The surface that the binder covers is mostly one helical face, where aromatic and aliphatic side chains lie among charged ones, together with a short strand and nearby loops. It belongs to a bacterial polymerase beta nucleotidyltransferase domain-containing protein.

Target sequence: MTDLNKLIEELNSELKKLYPDYNGVYFHGSRLKEKAQDDSDYDLVFIFNREIDWRFEEEIWRIVYNYDLKYNIIIDARIYSTTKIKSPLTPFKESVLSKSKYYAA

The starting design is a helical minibinder of 75 residues: NKELKKSFVELLKILIARFKSVSDNKEAKEVFNEFFELKREIRENGLGDDEIIKELIKEFKEARKEYIREKRKQQ

Folding the sequences together gives this model.
């Protein structure tokens, strides 16, 4: 995997085409910079303006896995609505909101 | 219900084993898609919170990551 910006541009473009209410993605890079650990290369938090249920999560995971395969990477993909990323707050959501880089679609 | 849970557990184990033996991205996608269909059936039958089933789902997710790690080693 050579370029985070290329990955994000492709993901944002595809997701926006498929889902007009797609807002963007947080890159929560502390895991990637903390150590070369085995868990994931990219922690991505995708934001949509809709209720998120398990059926929708599966649609997104199927799309994201194509990028895992194309680029030989491991993406940890989490999906939240515009409201649920902010409430109820958890340590994870606070970290995402305060420490992640956001890429608007 | 108990027999249905046993069936889901066995099917999950089969998918995990298949994933560990895939040879290319096409097969990996096929197993991944079958997993989601099975997971949908599990949830529709009220078994999504079962501890044994949750652990197998976690095991499948690890097998998915391992495929990528192995592909990196082999190029």

All structures and effects here are computed, with each outcome decided by a structure prediction model rather than an assay. Every mutation is in the binder, and each mutant is built from and compared with the best design so far.

Problem: Is predicted binding enhanced by histidine in place of Phe19, proline in place of Asn33, methionine in place of Arg69 and arginine in place of Lys71?

Solution: No, it is diminished. The model cannot place this mutant reliably. Of the original residues, only Lys71 in helix 3 makes firm contact, hydrogen bonding to target Asn72. Proline may distort helix 2, but the mutations cannot be judged separately.

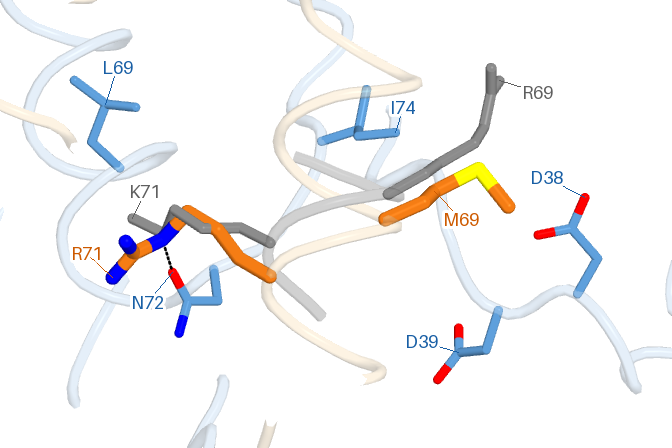
Methionine in place of Arg69 and arginine in place of Lys71 near target Asp39, Asn72 and Ile74, with old side chains gray, new ones orange and target residues blue. Here and below, any dashes link polar atoms that lie close in one sampled model; the discussion ignores those that don't recur across predictions.

Problem: Does isoleucine in place of Arg40 leave the predicted affinity intact?

Solution: No, it actually increases greatly. Arg40 in helix 2 rests against target Trp54 but brings its positive charge close to target Arg55. Isoleucine keeps the tryptophan contact with a nonpolar side chain, so the gain probably comes from removing that repulsion. This becomes the best design so far.

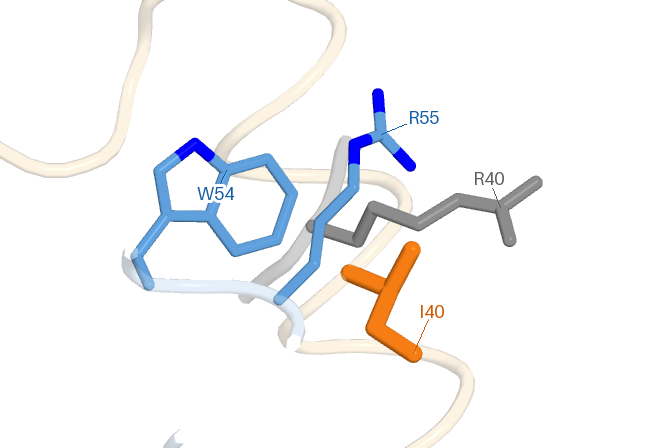
Isoleucine in place of Arg40, beside target Trp54 and Arg55.

Problem: Do tyrosines in place of Phe19, Phe36 and Gln75, with phenylalanine in place of Arg69, leave modelled binding intact?

Solution: No, they impair it severely, and the binder's position becomes uncertain. Phe36 in helix 2 lies against target Glu58 and Arg62, where an added hydroxyl may fit poorly. Phenylalanine also cannot reproduce the salt bridge that Arg69 now makes with target Asp39. Either change could contribute.

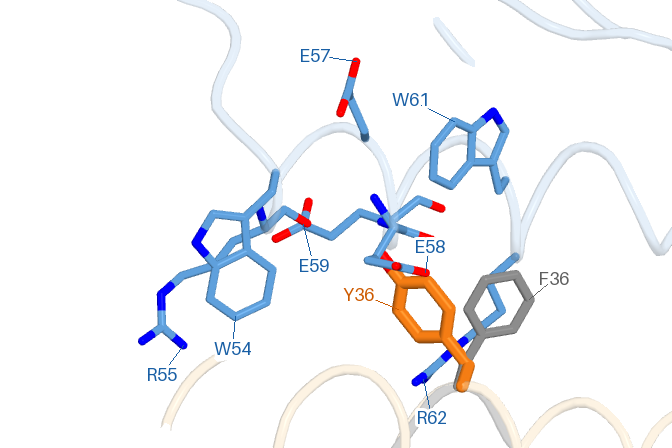
Tyrosine in place of Phe36, laid onto the earlier design's pose near target Glu58, Trp61 and Arg62.

Problem: Is predicted binding enhanced by threonine in place of Lys29?

Solution: No, it is essentially unaltered. Lys29 in helix 2 hydrogen bonds to target Asn66, whereas the shorter threonine only grazes target Leu69. That bond seems dispensable, perhaps offset by a new one from binder Arg64 to the backbone of target Tyr65. Lysine stays.

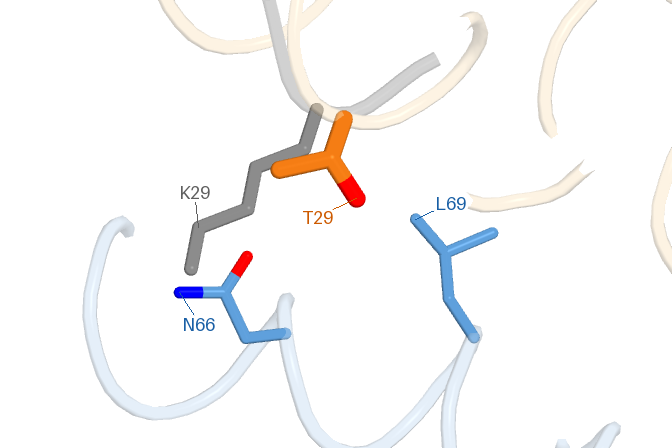
Threonine in place of Lys29, near target Asn66 and Leu69.

Problem: Does methionine in place of Phe32 leave the computed affinity intact?

Solution: Yes, it is about the same. Phe32 in helix 2 meets target Arg62 and Tyr65, while flexible methionine meets target Tyr65 and Leu69. Nonpolar contact apparently suffices here without a ring. The mutation is not kept.

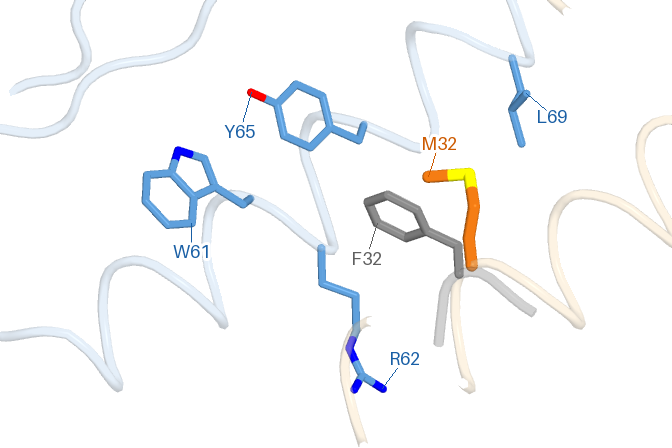
Methionine in place of Phe32, among target Arg62, Tyr65 and Leu69.

Problem: Do leucines in place of Phe19 and Asn33, tryptophan in place of Arg43 and valine in place of Ile68 leave predicted binding intact?

Solution: No, they impair it greatly. In helix 3, the smaller Val68 keeps target Asn72, Ile73 and Ile74 but loses Leu69. Leu19 in helix 1 makes no lasting contact, Leu33 settles against target Arg62, and Trp43 retains target Trp54. These modest shifts do not explain so large a drop.

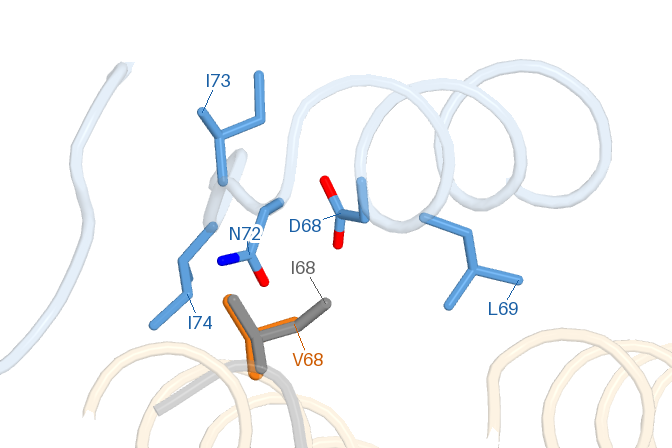
Valine in place of Ile68, facing target Leu69, Asn72, Ile73 and Ile74.

Problem: Is modelled binding enhanced by leucine in place of Phe32, tyrosines in place of Phe36 and Arg72, and lysine in place of Arg69?

Solution: No, it is sharply diminished, with no dependable placement on the target. Tyrosine cannot supply the charge that pairs Arg72 in helix 3 with target Asp41. Tyr36 also appears in a second heavy loss, which makes it a suspect without isolating it.

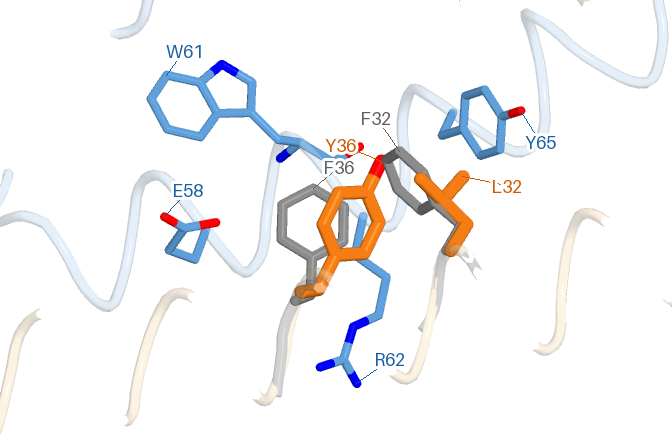
Tyrosine in place of Phe36 and leucine in place of Phe32, laid onto the earlier design's pose near target Glu58, Arg62 and Tyr65.

Problem: Does lysine in place of Arg69 leave the predicted affinity intact?

Solution: Yes, it is intact. From helix 3, both side chains form a salt bridge with Asp39 in a target loop, and lysine also leans against it. Either positive group seems to serve, and arginine stays.

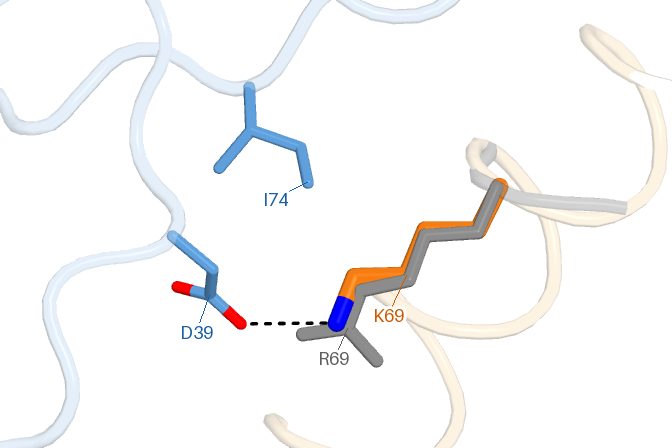
Lysine in place of Arg69, near target Asp39 and Ile74.

Problem: Do serine in place of Asn25, valines in place of Phe36 and Lys39, and methionine in place of Arg43 leave computed binding intact?

Solution: No, they impair it severely, and the modelled arrangement is unreliable. All four sit in helix 2. Asn25 bonds to the backbone of target Leu69, Phe36 and Lys39 meet target Glu58, and Arg43 meets target Trp54. The valines remove a broad ring and a salt bridge, plausibly stripping the middle of the interface.

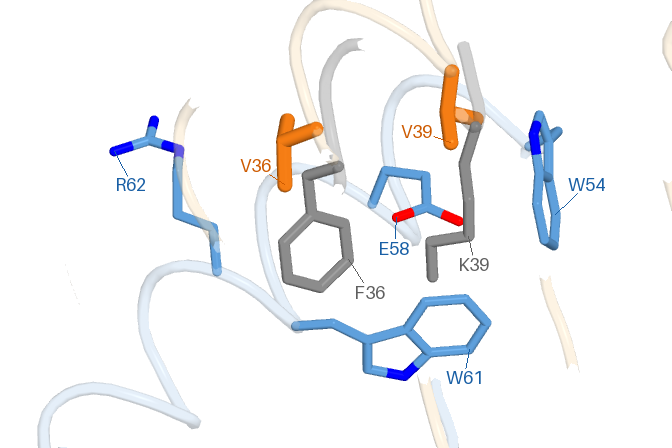
Valines in place of Phe36 and Lys39, near target Glu58, Trp61 and Arg62.

Problem: Is predicted binding enhanced by glutamate in place of Lys29, arginine in place of Lys39, tryptophan in place of Arg43 and lysine in place of Arg64?

Solution: No, it is diminished. Glu29 loses the hydrogen bond to target Asn66. Yet Arg39 keeps the salt bridge to target Glu58, Trp43 adds a hydrogen bond to that glutamate, and Lys64 in helix 3 pairs with target Asp68. The contacts do not account for the decline.

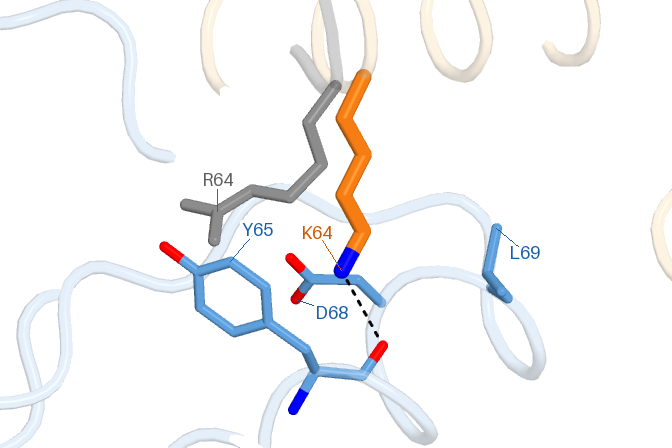
Lysine in place of Arg64, near target Tyr65, Asp68 and Leu69.

Problem: Does glutamine in place of Lys29 leave the modelled affinity intact?

Solution: Yes, it barely changes. Glutamine's amide preserves the hydrogen bond to target Asn66, and the side chain also touches target Leu69. As with threonine, the positive charge seems unnecessary. The mutation is not carried forward.

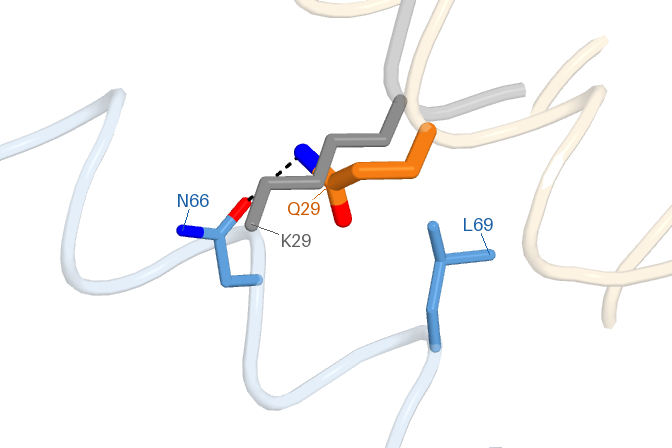
Glutamine in place of Lys29, near target Asn66 and Leu69.

Problem: Do arginine in place of Glu44, histidine in place of Arg64, aspartate in place of Tyr67 and tyrosine in place of Lys71 leave predicted binding intact?

Solution: No, they impair it greatly, and the model is unsure where the binder sits. Glu44 in helix 2 pairs with target Arg55, so arginine could turn attraction into repulsion. Asp67 in helix 3 also puts a charge where a ring covers target Leu69. Their separate effects are unknown.

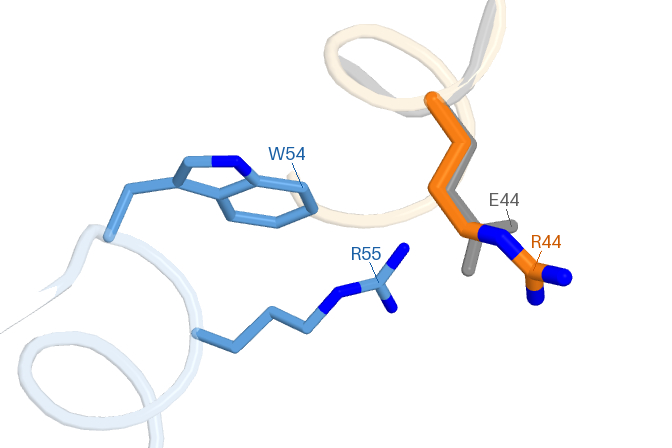
Arginine in place of Glu44, laid onto the earlier design's pose beside target Trp54 and Arg55.

Problem: Is computed binding enhanced by aspartates in place of Arg43 and Glu44, proline in place of Lys65 and glutamine in place of Ile68?

Solution: No, it is greatly diminished, and no trustworthy complex emerges. Lys65 pairs with target Asp39 and touches target Ile74, while Ile68 nestles among target Leu69, Ile73 and Ile74. Proline could kink helix 3, and polar glutamine probably suits this greasy patch poorly.

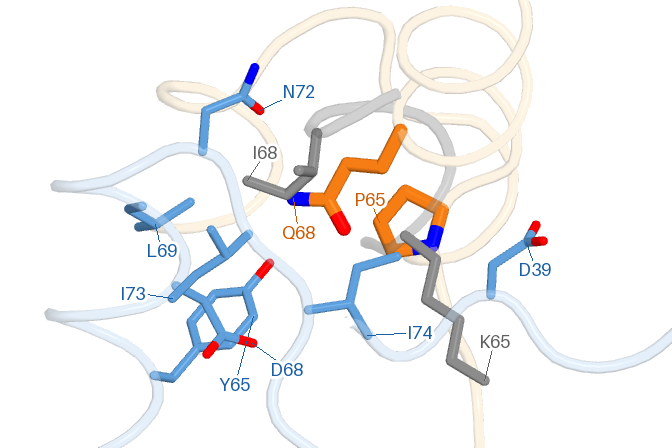
Glutamine in place of Ile68 and proline in place of Lys65, near target Asp39, Leu69, Ile73 and Ile74.

Problem: Does tyrosine in place of Arg72 leave the predicted affinity intact?

Solution: No, it drops. Arg72 makes a salt bridge with target Asp41 and a hydrogen bond to the backbone of target Asn72. Tyrosine loses both, instead bonding to target Asp38 and resting against target Asn72. A neutral ring appears to be a poor substitute beside this acidic loop, so arginine stays.

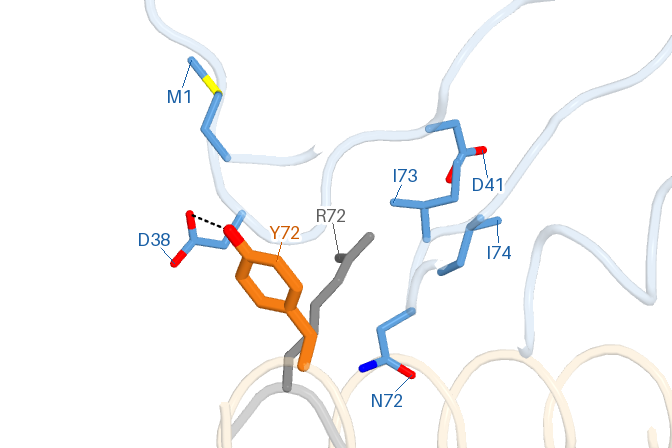
Tyrosine in place of Arg72, near target Asp38, Asp41 and Asn72.

Problem: Does aspartate in place of Lys61 leave modelled binding intact?

Solution: Yes, and it improves it. Neither side chain at this helix 3 position touches the target consistently, so direct contacts offer no explanation. The negative charge might steady the helix beside the binder's own Arg64 and Lys65. This becomes the best design so far.

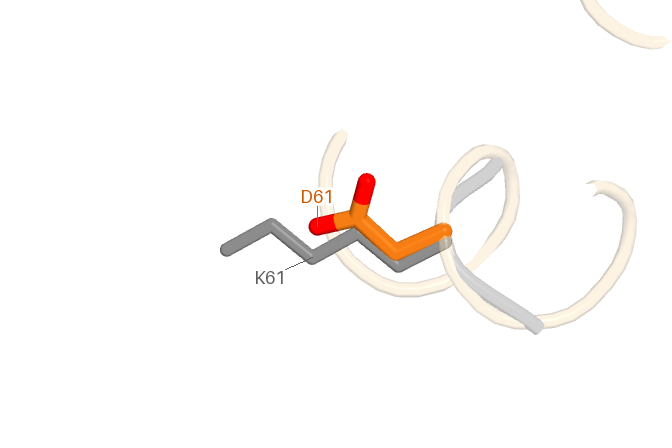
Aspartate in place of Lys61, with no target residue close enough to be drawn.

Problem: Is predicted binding enhanced by threonine in place of Lys29, valine in place of Phe32, aspartate in place of Glu37 and histidine in place of Arg64?

Solution: Yes, it is enhanced. His64 gives up arginine's salt bridge to target Asp68 but lies against target Tyr65, Asp68 and Leu69, bonding to the tyrosine's backbone. Val32 keeps target Tyr65, and Asp37 keeps the salt bridge to target Arg62. Thr29 loses its bond to target Asn66, while binder Asn33 gains bonds to target Asn66 and Arg62. Smaller side chains may let the helices settle more snugly, though no single mutation can take the credit. All four enter the best design so far.

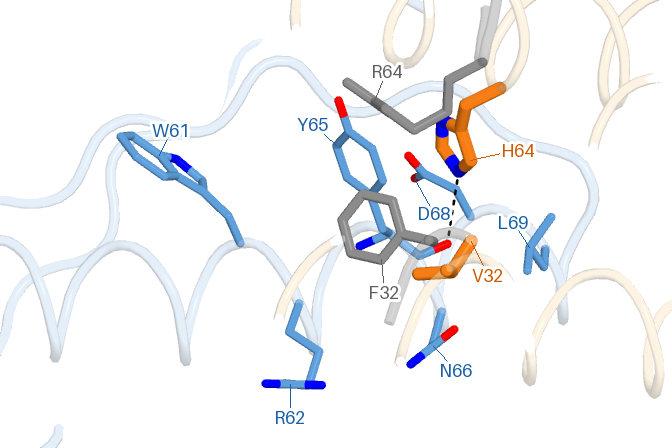
Histidine in place of Arg64 and valine in place of Phe32, around target Arg62, Tyr65, Asp68 and Leu69.

Problem: Does tyrosine in place of Glu44 leave the computed affinity intact?

Solution: Yes, it is essentially unchanged. Tyrosine keeps the contact with target Trp54 but loses the salt bridge to target Arg55, which binder Ile40 now touches. Packing may compensate for the lost charge pair. Glutamate stays.

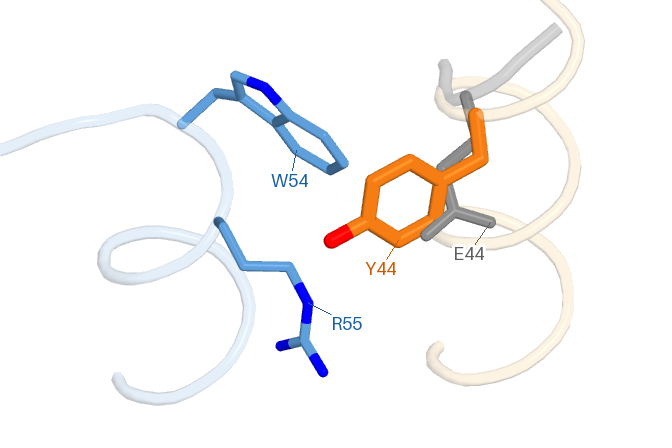
Tyrosine in place of Glu44, beside target Trp54 and Arg55.

Problem: Do lysines in place of Glu3 and Arg69, leucine in place of Lys39 and phenylalanine in place of Leu47 leave predicted binding intact?

Solution: No, they impair it. Leu39 still touches target Glu58 but cannot form a salt bridge. Lys69, tolerated on its own earlier, now meets target Ile74 and loses target Asp39. Position 3 in helix 1 and position 47 in a loop stay clear of the target. The two lost charge pairs are a plausible cause, and the mutant is set aside.

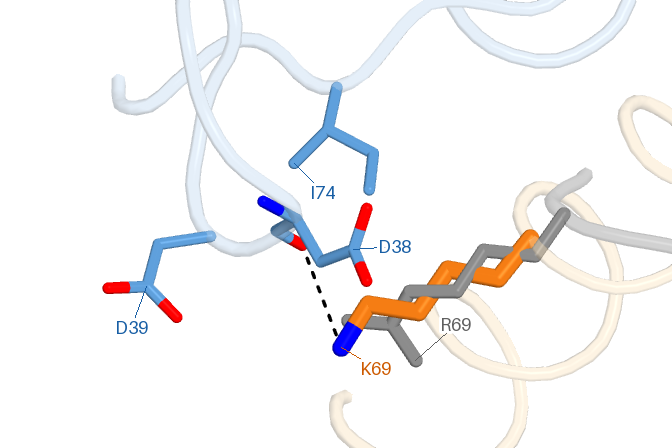
Lysine in place of Arg69, near target Asp38, Asp39 and Ile74.

The best design overall carries Thr29, Val32, Asp37, Ile40, Asp61 and His64. It is predicted to bind far better than the start, with a confidently modelled interface in which Asp61 now hydrogen bonds to target Tyr65.

Final sequence: NKELKKSFVELLKILIARFKSVSDNKEATEVVNEFFDLKIEIRENGLGDDEIIKELIKEFDEAHKEYIREKRKQQ

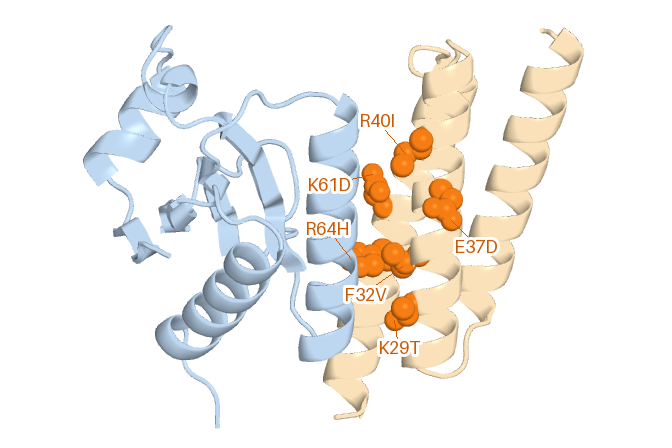
The whole final complex, with the target pale blue, the binder pale orange and side chains that differ from the start as orange spheres.

The predictions favor nonpolar packing from helices 2 and 3, bordered by complementary charges. The clearest preference is at binder position 40, for an uncharged, hydrophobic side chain on target Trp54. Phe36 covers target Trp61, Arg62 and Tyr65, and Ile68 covers target Ile73 and Ile74. Every mutant altering either fares far worse, though always alongside other mutations. Position 32 accepts several nonpolar shapes against target Tyr65, where His64 also fits, and position 29 accepts varied polar ones.

Around these, the predictions favor arginine at binder position 72 for target Asp41, positive side chains at 39 and 69 for target Glu58 and Asp39, and an acid at 37 for target Arg62. Position 44 takes glutamate or tyrosine, and aspartate is preferred to lysine at 61. Positive charge near target Arg55 is best avoided and so, on less direct evidence, are prolines within the contacting helices and polar replacements for the central hydrophobic residues.